# Antibody recognition of a secreted protein from Enterobacteriaceae

The target was a secreted protein from Enterobacteriaceae: MTLRDPVLLTPLLMMFAFSVHGEPPLPQDVQHFLSNAEMCQHLAGEWDSSLPEEDKKDIEKGINTWCPPAKKALPGLREKYKQNKEIIKKLSEYDF

The starting antibody Fv, numbered sequentially along each chain, was: VH: QVQLVQSGAEVKKPGASVKVSCKAFGYTFTSHNIHWVRQAPGQGLEWVGWINPNSGRTNYAQKFQGRVTMTRDTSISTAYMELSRLRSDDTAVYYCARLLDPYDFLGDGAYWGQGTMVTVSS VL: DIQMTQSPSSVSASVGDRVTIACRASQSIYSFLNWYQQRPGKAPQLLIYAAVRLQSGVPSRFSGSGSGTDFTLTINSLQPEDFATYYCQQYGKDPYTFGGGTKLEIK

Predicted structure:
């Protein structure tokens, strides 16, 4: 008895249902810092001397909102988490 | 302290216009944009646009462009939203709100009017 | 427009439970995200702003986390007054857009 069709046997795929996990949540004080620092960096990158005055004022207001808290918090967070390599790596992305 | 008080419910026929008012209390009216957001019965929230009360500048969601007009009267701290050529799917609660923006959040919060039910029926 | 996808659409839980609600943006909104609570027949009320910051007067059992595109609202030790619909909302770019909502039902 001969098989007429070449049938590719697909290996049995064992499908594990992995829940999609983001990375574990960072400590809340680190999350507040990263939120402020990310928005600070974004707004500073949008500022341009050639923009209309109203737009420059809005961006400057945003910079004054988000940047000072990040700058103030960074040294304390570096000290608090100095033994946590992953947190220190994330904090090192900012030089205020 | 901060309060937004809206005009009362409206019943309209298709093709008509409606104008909803929003009177602001407890802050300098010209210091923050006024947003308009609607919610059809049993549905989610949909942004309509904003007005800058100081300059009169507006920005409307594309869906409403050409049918919505937002105005204000700074002498009575009141914003208005007028929606024309009403259809039955414009039936919703219409809110005015002082919402956060990327440039000015300062912890003042978000403040919503009580809502104005607009019913469009033949 | 930035689409906000919220899950689950509804959840049923008991008093004292911990509940999480997810919100995903179709592109980065940095941390320009709010969470609102809306009780039946009432206007929405701000709970969390800037993704992670608790609004004044909001109980500390509410917290927000995330940045970029993936965000979470957490309610620790659920109370009877917490049954409501919860919305995420981005405010980084016009038009402001809302998630579809999550109805929280208390058993």
């Amino acid at each position: 008895m001969t098989l007429r069709d070449p049938v590719l046997l697909t290996p049995l795929l064992m499908m594990f249902a992995f829940s999609v996990h983001g990375e574990p949540p960072l400590p809340q004080d680190v999350q507040h810092f990263l939120s402020n620092a990310e928005m600070c960096q974004h707004l500073a990158g949008e500022w341009d001397s050639s923009l209309p005055e109203e737009d420059k004022k809005d961006i400057e207001k945003g910079i004054n909102t988000w940047c000072p808290p990040a700058k103030k918090a960074l040294p304390g967070l570096r000290e608090k988490y100095k033994q946590n390599k992953e947190i220190i790596k994330k904090l090192s992305e900012y030089d205020f | 302290q901060v309060q937004l008080v809206q005009s009362g419910a409206e019943v309209k026929k298709p093709g008509a216009s409606v104008k909803v008012s929003c009177k602001a209390f407890g802050y300098t009216f010209t210091s923050h944009n006024i947003h308009w957001v609607r919610q059809a019965p049993g549905q989610g929230l949909e942004w309509v646009g904003w007005i800058n009360p100081n300059s009169g500048r507006t920005n409307y969601a594309q869906k409403f462009q050409g049918r919505v007009t937002m105005t204000r009267d700074t002498s009575i701290s009141t914003a208005y939203m007028e929606l024309s050529r009403l259809r039955s799917d414009d039936t919703a609660v219409y809110y005015c709100a002082r919402l956060l923006d990327p440039y000015d959040f300062l912890g003042d919060g978000a403040y919503w009017g009580q809502g104005t039910m607009v019913t469009v029926s033949s | 427009d930035i689409q906000m996808t919220q899950s689950p659409s509804s959840v049923s839980a008991s008093v004292g439970d911990r509940v999480t609600i997810a919100c995903r943006a179709s592109q980065s909104i940095y941390s320009f995200l709010n969470w609102y609570q809306q009780r039946p027949g009432k206007a929405p009320q701000l709970l969390i702003y800037a993704a992670v910051r608790l609004q004044s007067g909001v109980p500390s059992r509410f917290s927000g986390s995330g940045s970029g595109t993936d965000f979470t609202l957490t309610i620790n030790s659920l109370q009877p007054e917490d049954f409501a619909t919860y919305y995420c909302q981005q405010y980084g770019k016009d038009p402001y857009t809302f998630g579809g909502g999550t109805k929280l039902e208390i058993k």

All structures and outcomes came from comparing computer predictions, not from measurement.

## 1. Heavy-chain 106 and light-chain 30

The edits were L to F at heavy-chain position 106, which grazed target T65, and Y to L at light-chain position 30, which lay against target E38 and H42 and hydrogen-bonded to H42. The mutant severely underperformed the reference, here the starting design, in silico. The model could not place it reliably, so contacts offered no explanation.

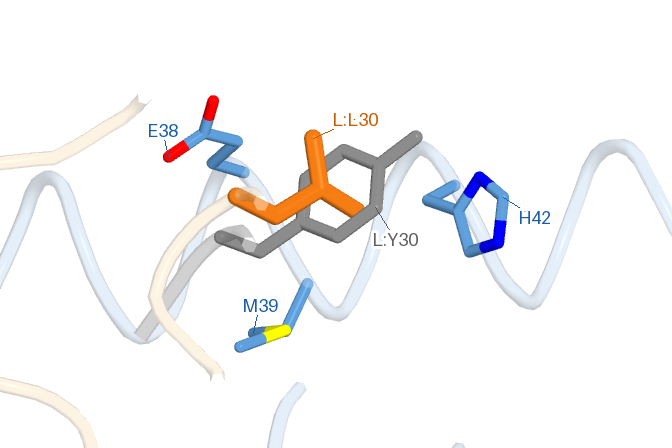
Y to L at light-chain position 30, with the old side chain gray, the new one orange, and target E38, M39 and H42 blue. Only one of the repeated predictions is pictured each time, with dashes for its possible hydrogen bonds; some don't hold up in repeat predictions, and the text doesn't count them.

## 2. Heavy-chain 103 and light-chain 52

Y to M at heavy-chain position 103 replaced a ring resting on target L43, D58 and I59. V to L at light-chain position 52 enlarged a residue that touched target Q31 and H32, with a backbone hydrogen bond to H32. The calculation strongly disfavored the pair. No dependable complex emerged, and either edit could have been responsible.

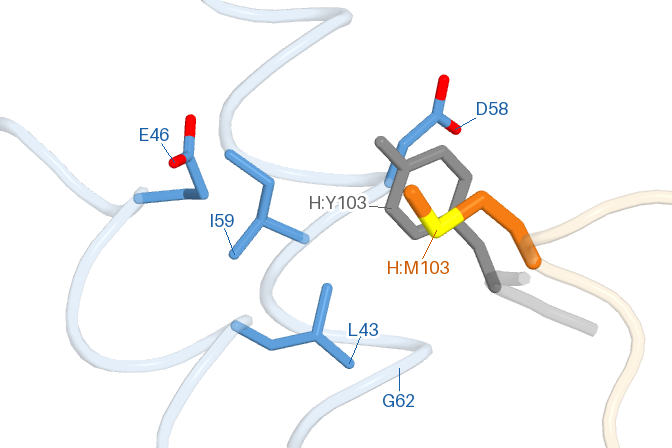
Y to M at heavy-chain position 103, with target L43, E46, D58, I59 and G62.

## 3. Light-chain 53

R to F at light-chain position 53 replaced an arginine that only brushed target H32 and N36. The edit was predicted to stabilize the complex, and the mutant became the reference. The phenylalanine settled against target H32 and S35, while light-chain G66 lost its backbone hydrogen bond to target Q31. A rigid ring probably covered this helical surface better than a flexible, charged chain.

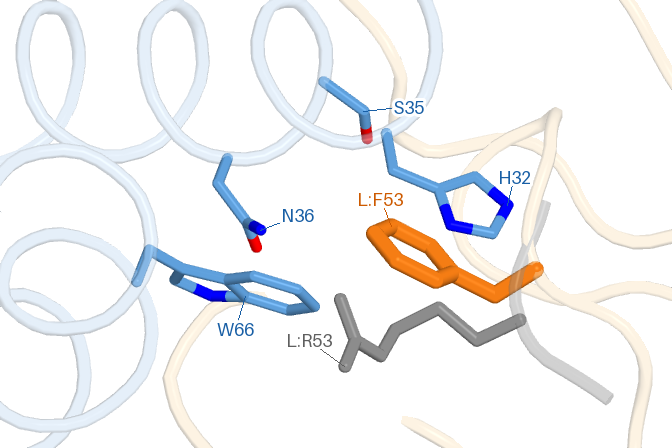
R to F at light-chain position 53, with target H32, S35, N36 and W66.

## 4. Light-chain 30 and 50

Y to N at light-chain position 30 removed the ring on target E38 and H42. A to L at light-chain position 50 enlarged a residue that touched target W66 and hydrogen-bonded through its backbone to target S35. By the model, this mutant was far less likely to bind. Its placement was uncertain, leaving both lost packing and crowding as conjectures.

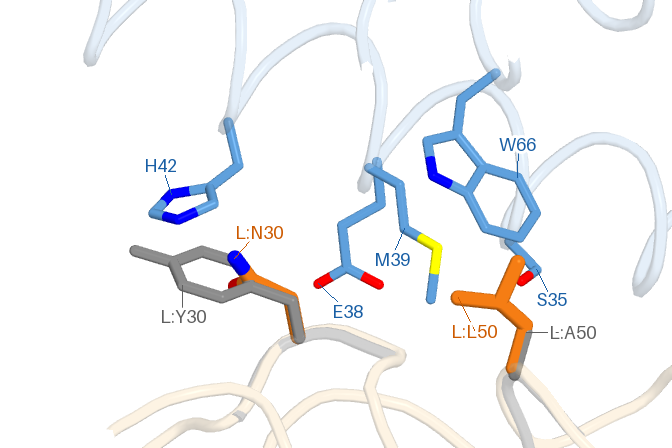
Y to N at light-chain position 30 and A to L at 50, laid onto the reference pose, with target S35, E38, M39, H42 and W66.

## 5. Light-chain 53 and 96

F to R at light-chain position 53 withdrew the ring from target H32 and S35, while Y to W at light-chain position 96 altered a residue without lasting target contact. The mutant underperformed in silico. The arginine touched target H32 and hydrogen-bonded to its backbone and to target N36; the tryptophan gained no steady partner. These bonds may have been a poor exchange for aromatic packing, though neither edit was isolated.

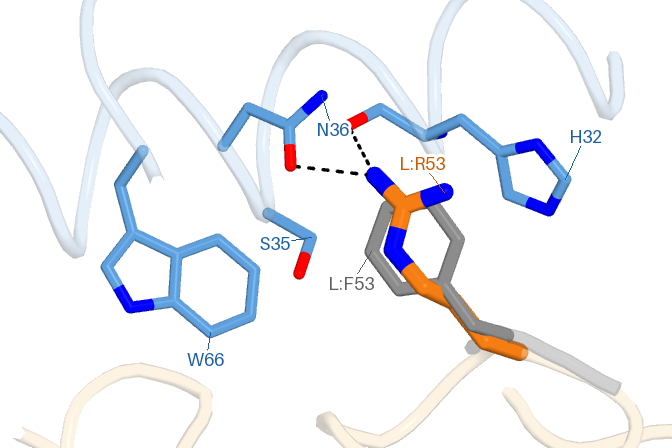
F to R at light-chain position 53, with target H32, S35, N36 and W66.

## 6. Light-chain 30 and 91

Y to F at light-chain position 30 took the hydroxyl from the residue bonded to target H42. Y to P at light-chain position 91 replaced one that skimmed target M39. The pair was predicted to destabilize the complex. The phenylalanine still lay on target E38 and H42 without the hydrogen bond, and the proline made no persistent contact. Either the missing bond or a constrained loop might have mattered.

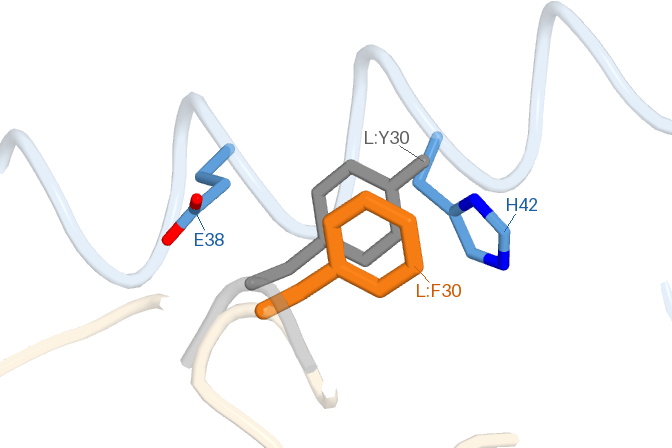
Y to F at light-chain position 30, with target E38 and H42.

## 7. Light-chain 30

Y to L at light-chain position 30, the tyrosine on target E38 and H42, now came alone. The calculation disfavored it. Leucine touched both residues but lost the hydrogen bond, and light-chain S31 no longer rested on target S35. This polar patch apparently suited tyrosine's ring and hydroxyl better than aliphatic bulk.

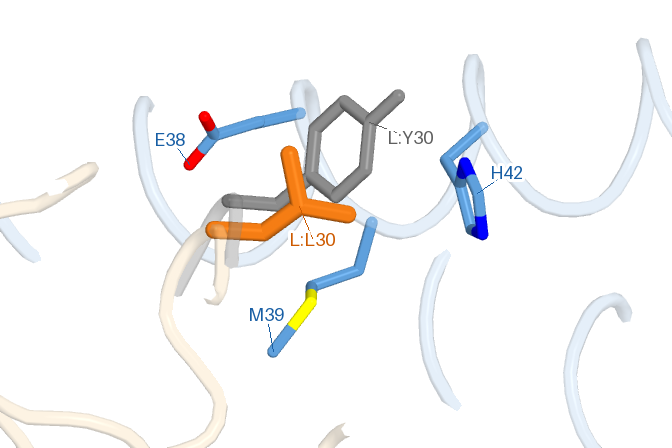
Y to L at light-chain position 30, with target E38, M39 and H42.

## 8. Light-chain 92

G to D at light-chain position 92 added a charge where glycine had no regular target contact. The mutant was less likely to bind, by the model. The aspartate just reached target H42, which did little to explain the result.

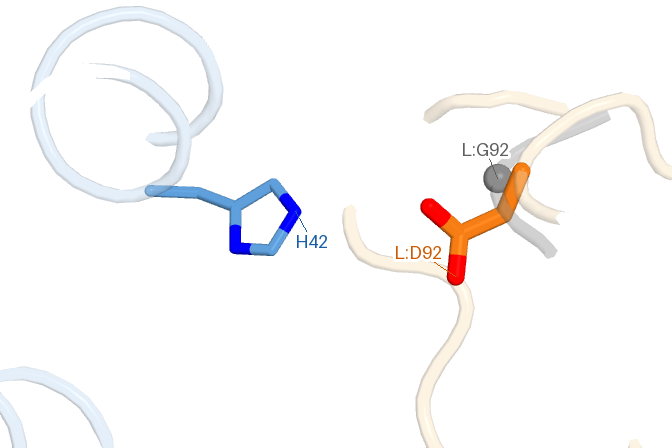
G to D at light-chain position 92, with target H42.

## 9. Heavy-chain 102 and 105

The edits were P to R at heavy-chain position 102, whose backbone hydrogen-bonded to target W66, and F to L at heavy-chain position 105, which leaned on target T65. The mutant outperformed the reference in silico, and both edits were kept. Arginine preserved the backbone bond and added a hydrogen bond to target H42 and a salt bridge to target E46. Leucine only grazed target T65. The new polar contacts plausibly outweighed the lost packing, although the edits were not separated.

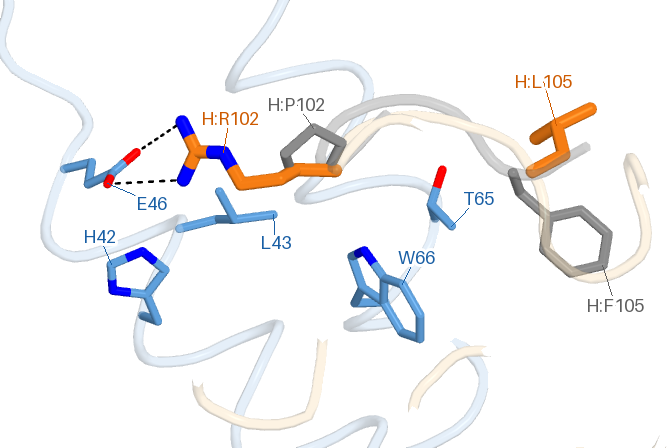
P to R at heavy-chain position 102 and F to L at 105, with target H42, L43, E46, T65 and W66.

## 10. Heavy-chain 105 and light-chain 53

L to P at heavy-chain position 105, in faint contact with target T65, accompanied F to R at light-chain position 53, the ring on target H32 and S35. The combination was disfavored by the calculation. Proline met target K61, and the new arginine touched target H32 and hydrogen-bonded to target N36. Heavy-chain R102 lost its bond to target H42. Losing the ring and restricting the heavy-chain loop were both possible causes.

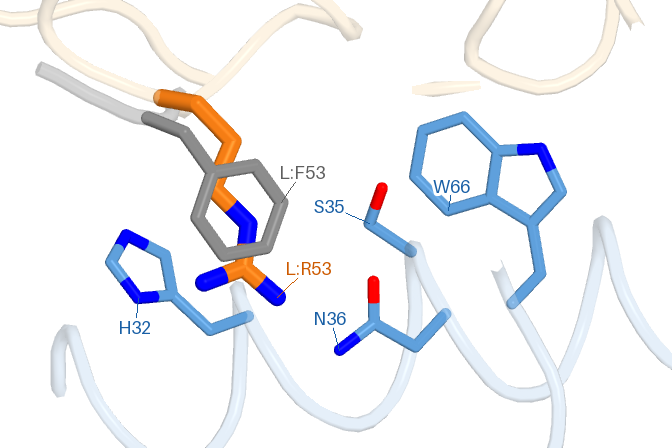
F to R at light-chain position 53, with target H32, S35, N36 and W66.

## 11. Heavy-chain 106 and light-chain 52

This mutant joined L to Y at heavy-chain position 106, by now against target W66, with V to H at light-chain position 52, against target Q31 and H32. It was predicted to destabilize the complex greatly. Tyrosine retained the contact with target W66, while histidine kept the backbone bond to target H32 and gained hydrogen bonds to target Q31. Its packing on target H32 disappeared, but the contacts hardly explained so large a decline.

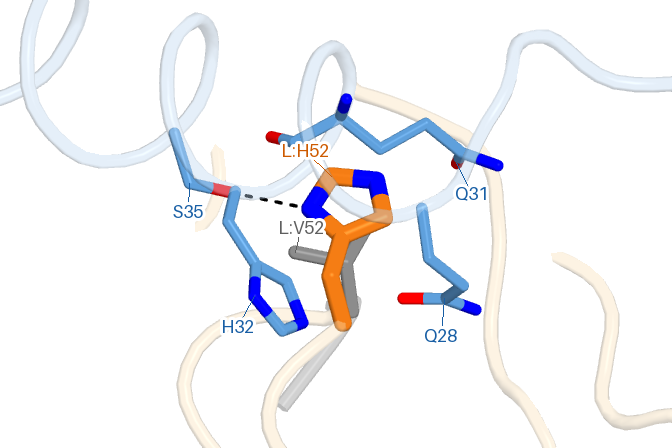
V to H at light-chain position 52, with target Q28, Q31, H32 and S35.

## 12. Heavy-chain 109

G to N at heavy-chain position 109 changed a residue with no sustained target contact. The mutant roughly matched the reference in silico and was not retained. Asparagine also found no target partner, which probably explained the tolerance.

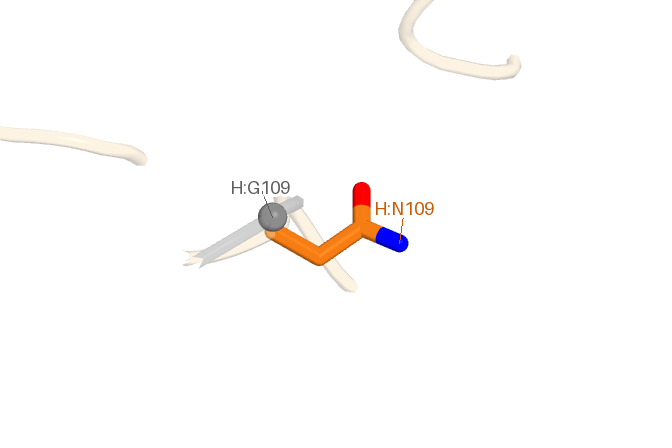
G to N at heavy-chain position 109, with no target residue near enough to draw.

## 13. Heavy-chain 105 and light-chain 92

L to K at heavy-chain position 105, which brushed target T65, came with G to D at light-chain position 92, which lacked a steady target partner. The model rated this mutant more likely to bind, and it became the reference. Lysine skimmed target T65, aspartate skimmed target H42, and light-chain Y30 lost its hydrogen bond to target H42. These contacts left the gain unexplained. The aspartate alone had been disfavored, suggesting a role for lysine, but that comparison preceded heavy-chain R102.

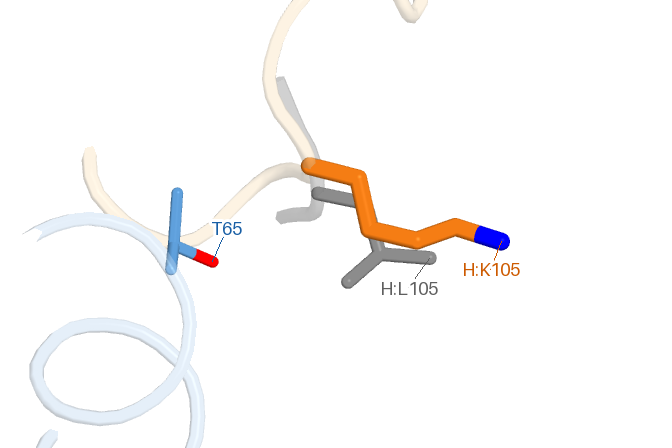
L to K at heavy-chain position 105, with target T65.

## 14. Heavy-chain 105 and light-chain 53

K to P at heavy-chain position 105, lightly touching target T65, was paired with F to R at light-chain position 53, seated on target H32 and S35. In silico, the mutant underperformed. Proline grazed target K61 and T65, arginine hydrogen-bonded to target N36 and the H32 backbone, and light-chain Y30 regained its bond to target H42. Extra hydrogen bonds again seemed not to replace the ring, though proline may have contributed.

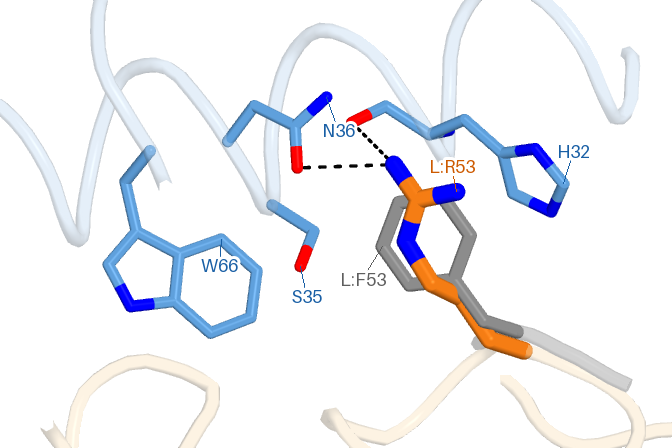
F to R at light-chain position 53, with target H32, S35, N36 and W66.

## 15. Heavy-chain 102 and light-chain 30

R to G at heavy-chain position 102 removed the side chain engaging target H42 and E46, while Y to Q at light-chain position 30 removed the ring on target E38 and H42. The calculation heavily disfavored this mutant. It yielded no trustworthy arrangement, perhaps because two neighboring supports around target H42 vanished together.

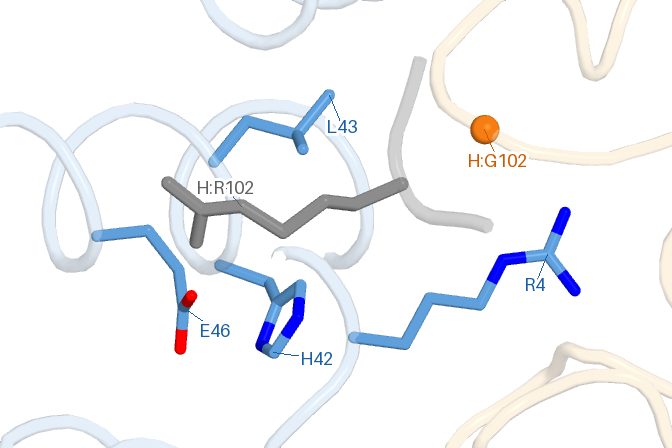
R to G at heavy-chain position 102, with target R4, H42, L43 and E46.

## 16. Heavy-chain 100, 104 and 110

The heavy-chain edits were L to P at position 100, D to E at position 104 and A to Y at position 110. Only the aspartate had a steady target contact, a salt bridge to K61. Together they were predicted to stabilize the complex, and all were kept. Glutamate maintained the bridge and also lay against target K61, while the other two remained without steady contacts. Its longer reach may have helped, but so might a change in loop shape.

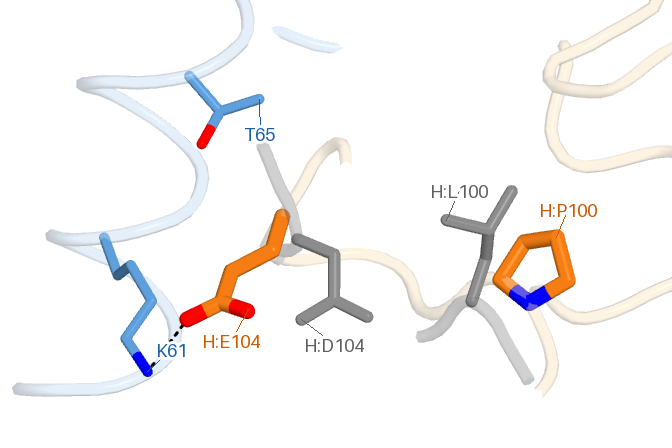
D to E at heavy-chain position 104 and L to P at 100, with target K61 and T65.

## What the predictions favored

Mutant 16 was the best overall, far outperforming the start in silico with a confidently modelled interface: VH: QVQLVQSGAEVKKPGASVKVSCKAFGYTFTSHNIHWVRQAPGQGLEWVGWINPNSGRTNYAQKFQGRVTMTRDTSISTAYMELSRLRSDDTAVYYCARLPDRYEKLGDGYYWGQGTMVTVSS VL: DIQMTQSPSSVSASVGDRVTIACRASQSIYSFLNWYQQRPGKAPQLLIYAAVFLQSGVPSRFSGSGSGTDFTLTINSLQPEDFATYYCQQYDKDPYTFGGGTKLEIK

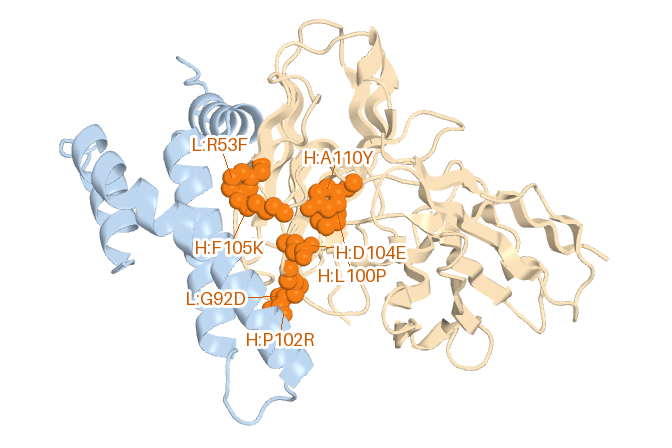
The whole final complex, with the target pale blue, the binder pale orange and side chains differing from the start as orange spheres.

On this helical site, the predictions favored light-chain rings: phenylalanine at 53 against target H32 and S35, and tyrosine at 30 against target E38 and H42. Single edits supported both. Compact light-chain S31, A50 and V52 supplied nearby packing and hydrogen bonds.

The favored heavy chain offered complementary charges, with R102 meeting target E46, E104 meeting target K61 and the unedited R57 meeting target E54. Heavy-chain Y103 covered target D58, I59, K61 and G62. In the final model, heavy-chain K105 lay along target T65 and W66 and hydrogen-bonded to target N36. None of these heavy-chain preferences was isolated by a single edit.

The predictions disfavored replacing either light-chain ring, even when arginine at 53 added hydrogen bonds. Paired edits also cautioned against larger residues at light-chain 50 and 52, proline at heavy-chain 105, aromatics at heavy-chain 106, and loss of heavy-chain R102 or Y103. Light-chain D92 remained doubtful, since it was disfavored alone and ended near the like charge of target E46.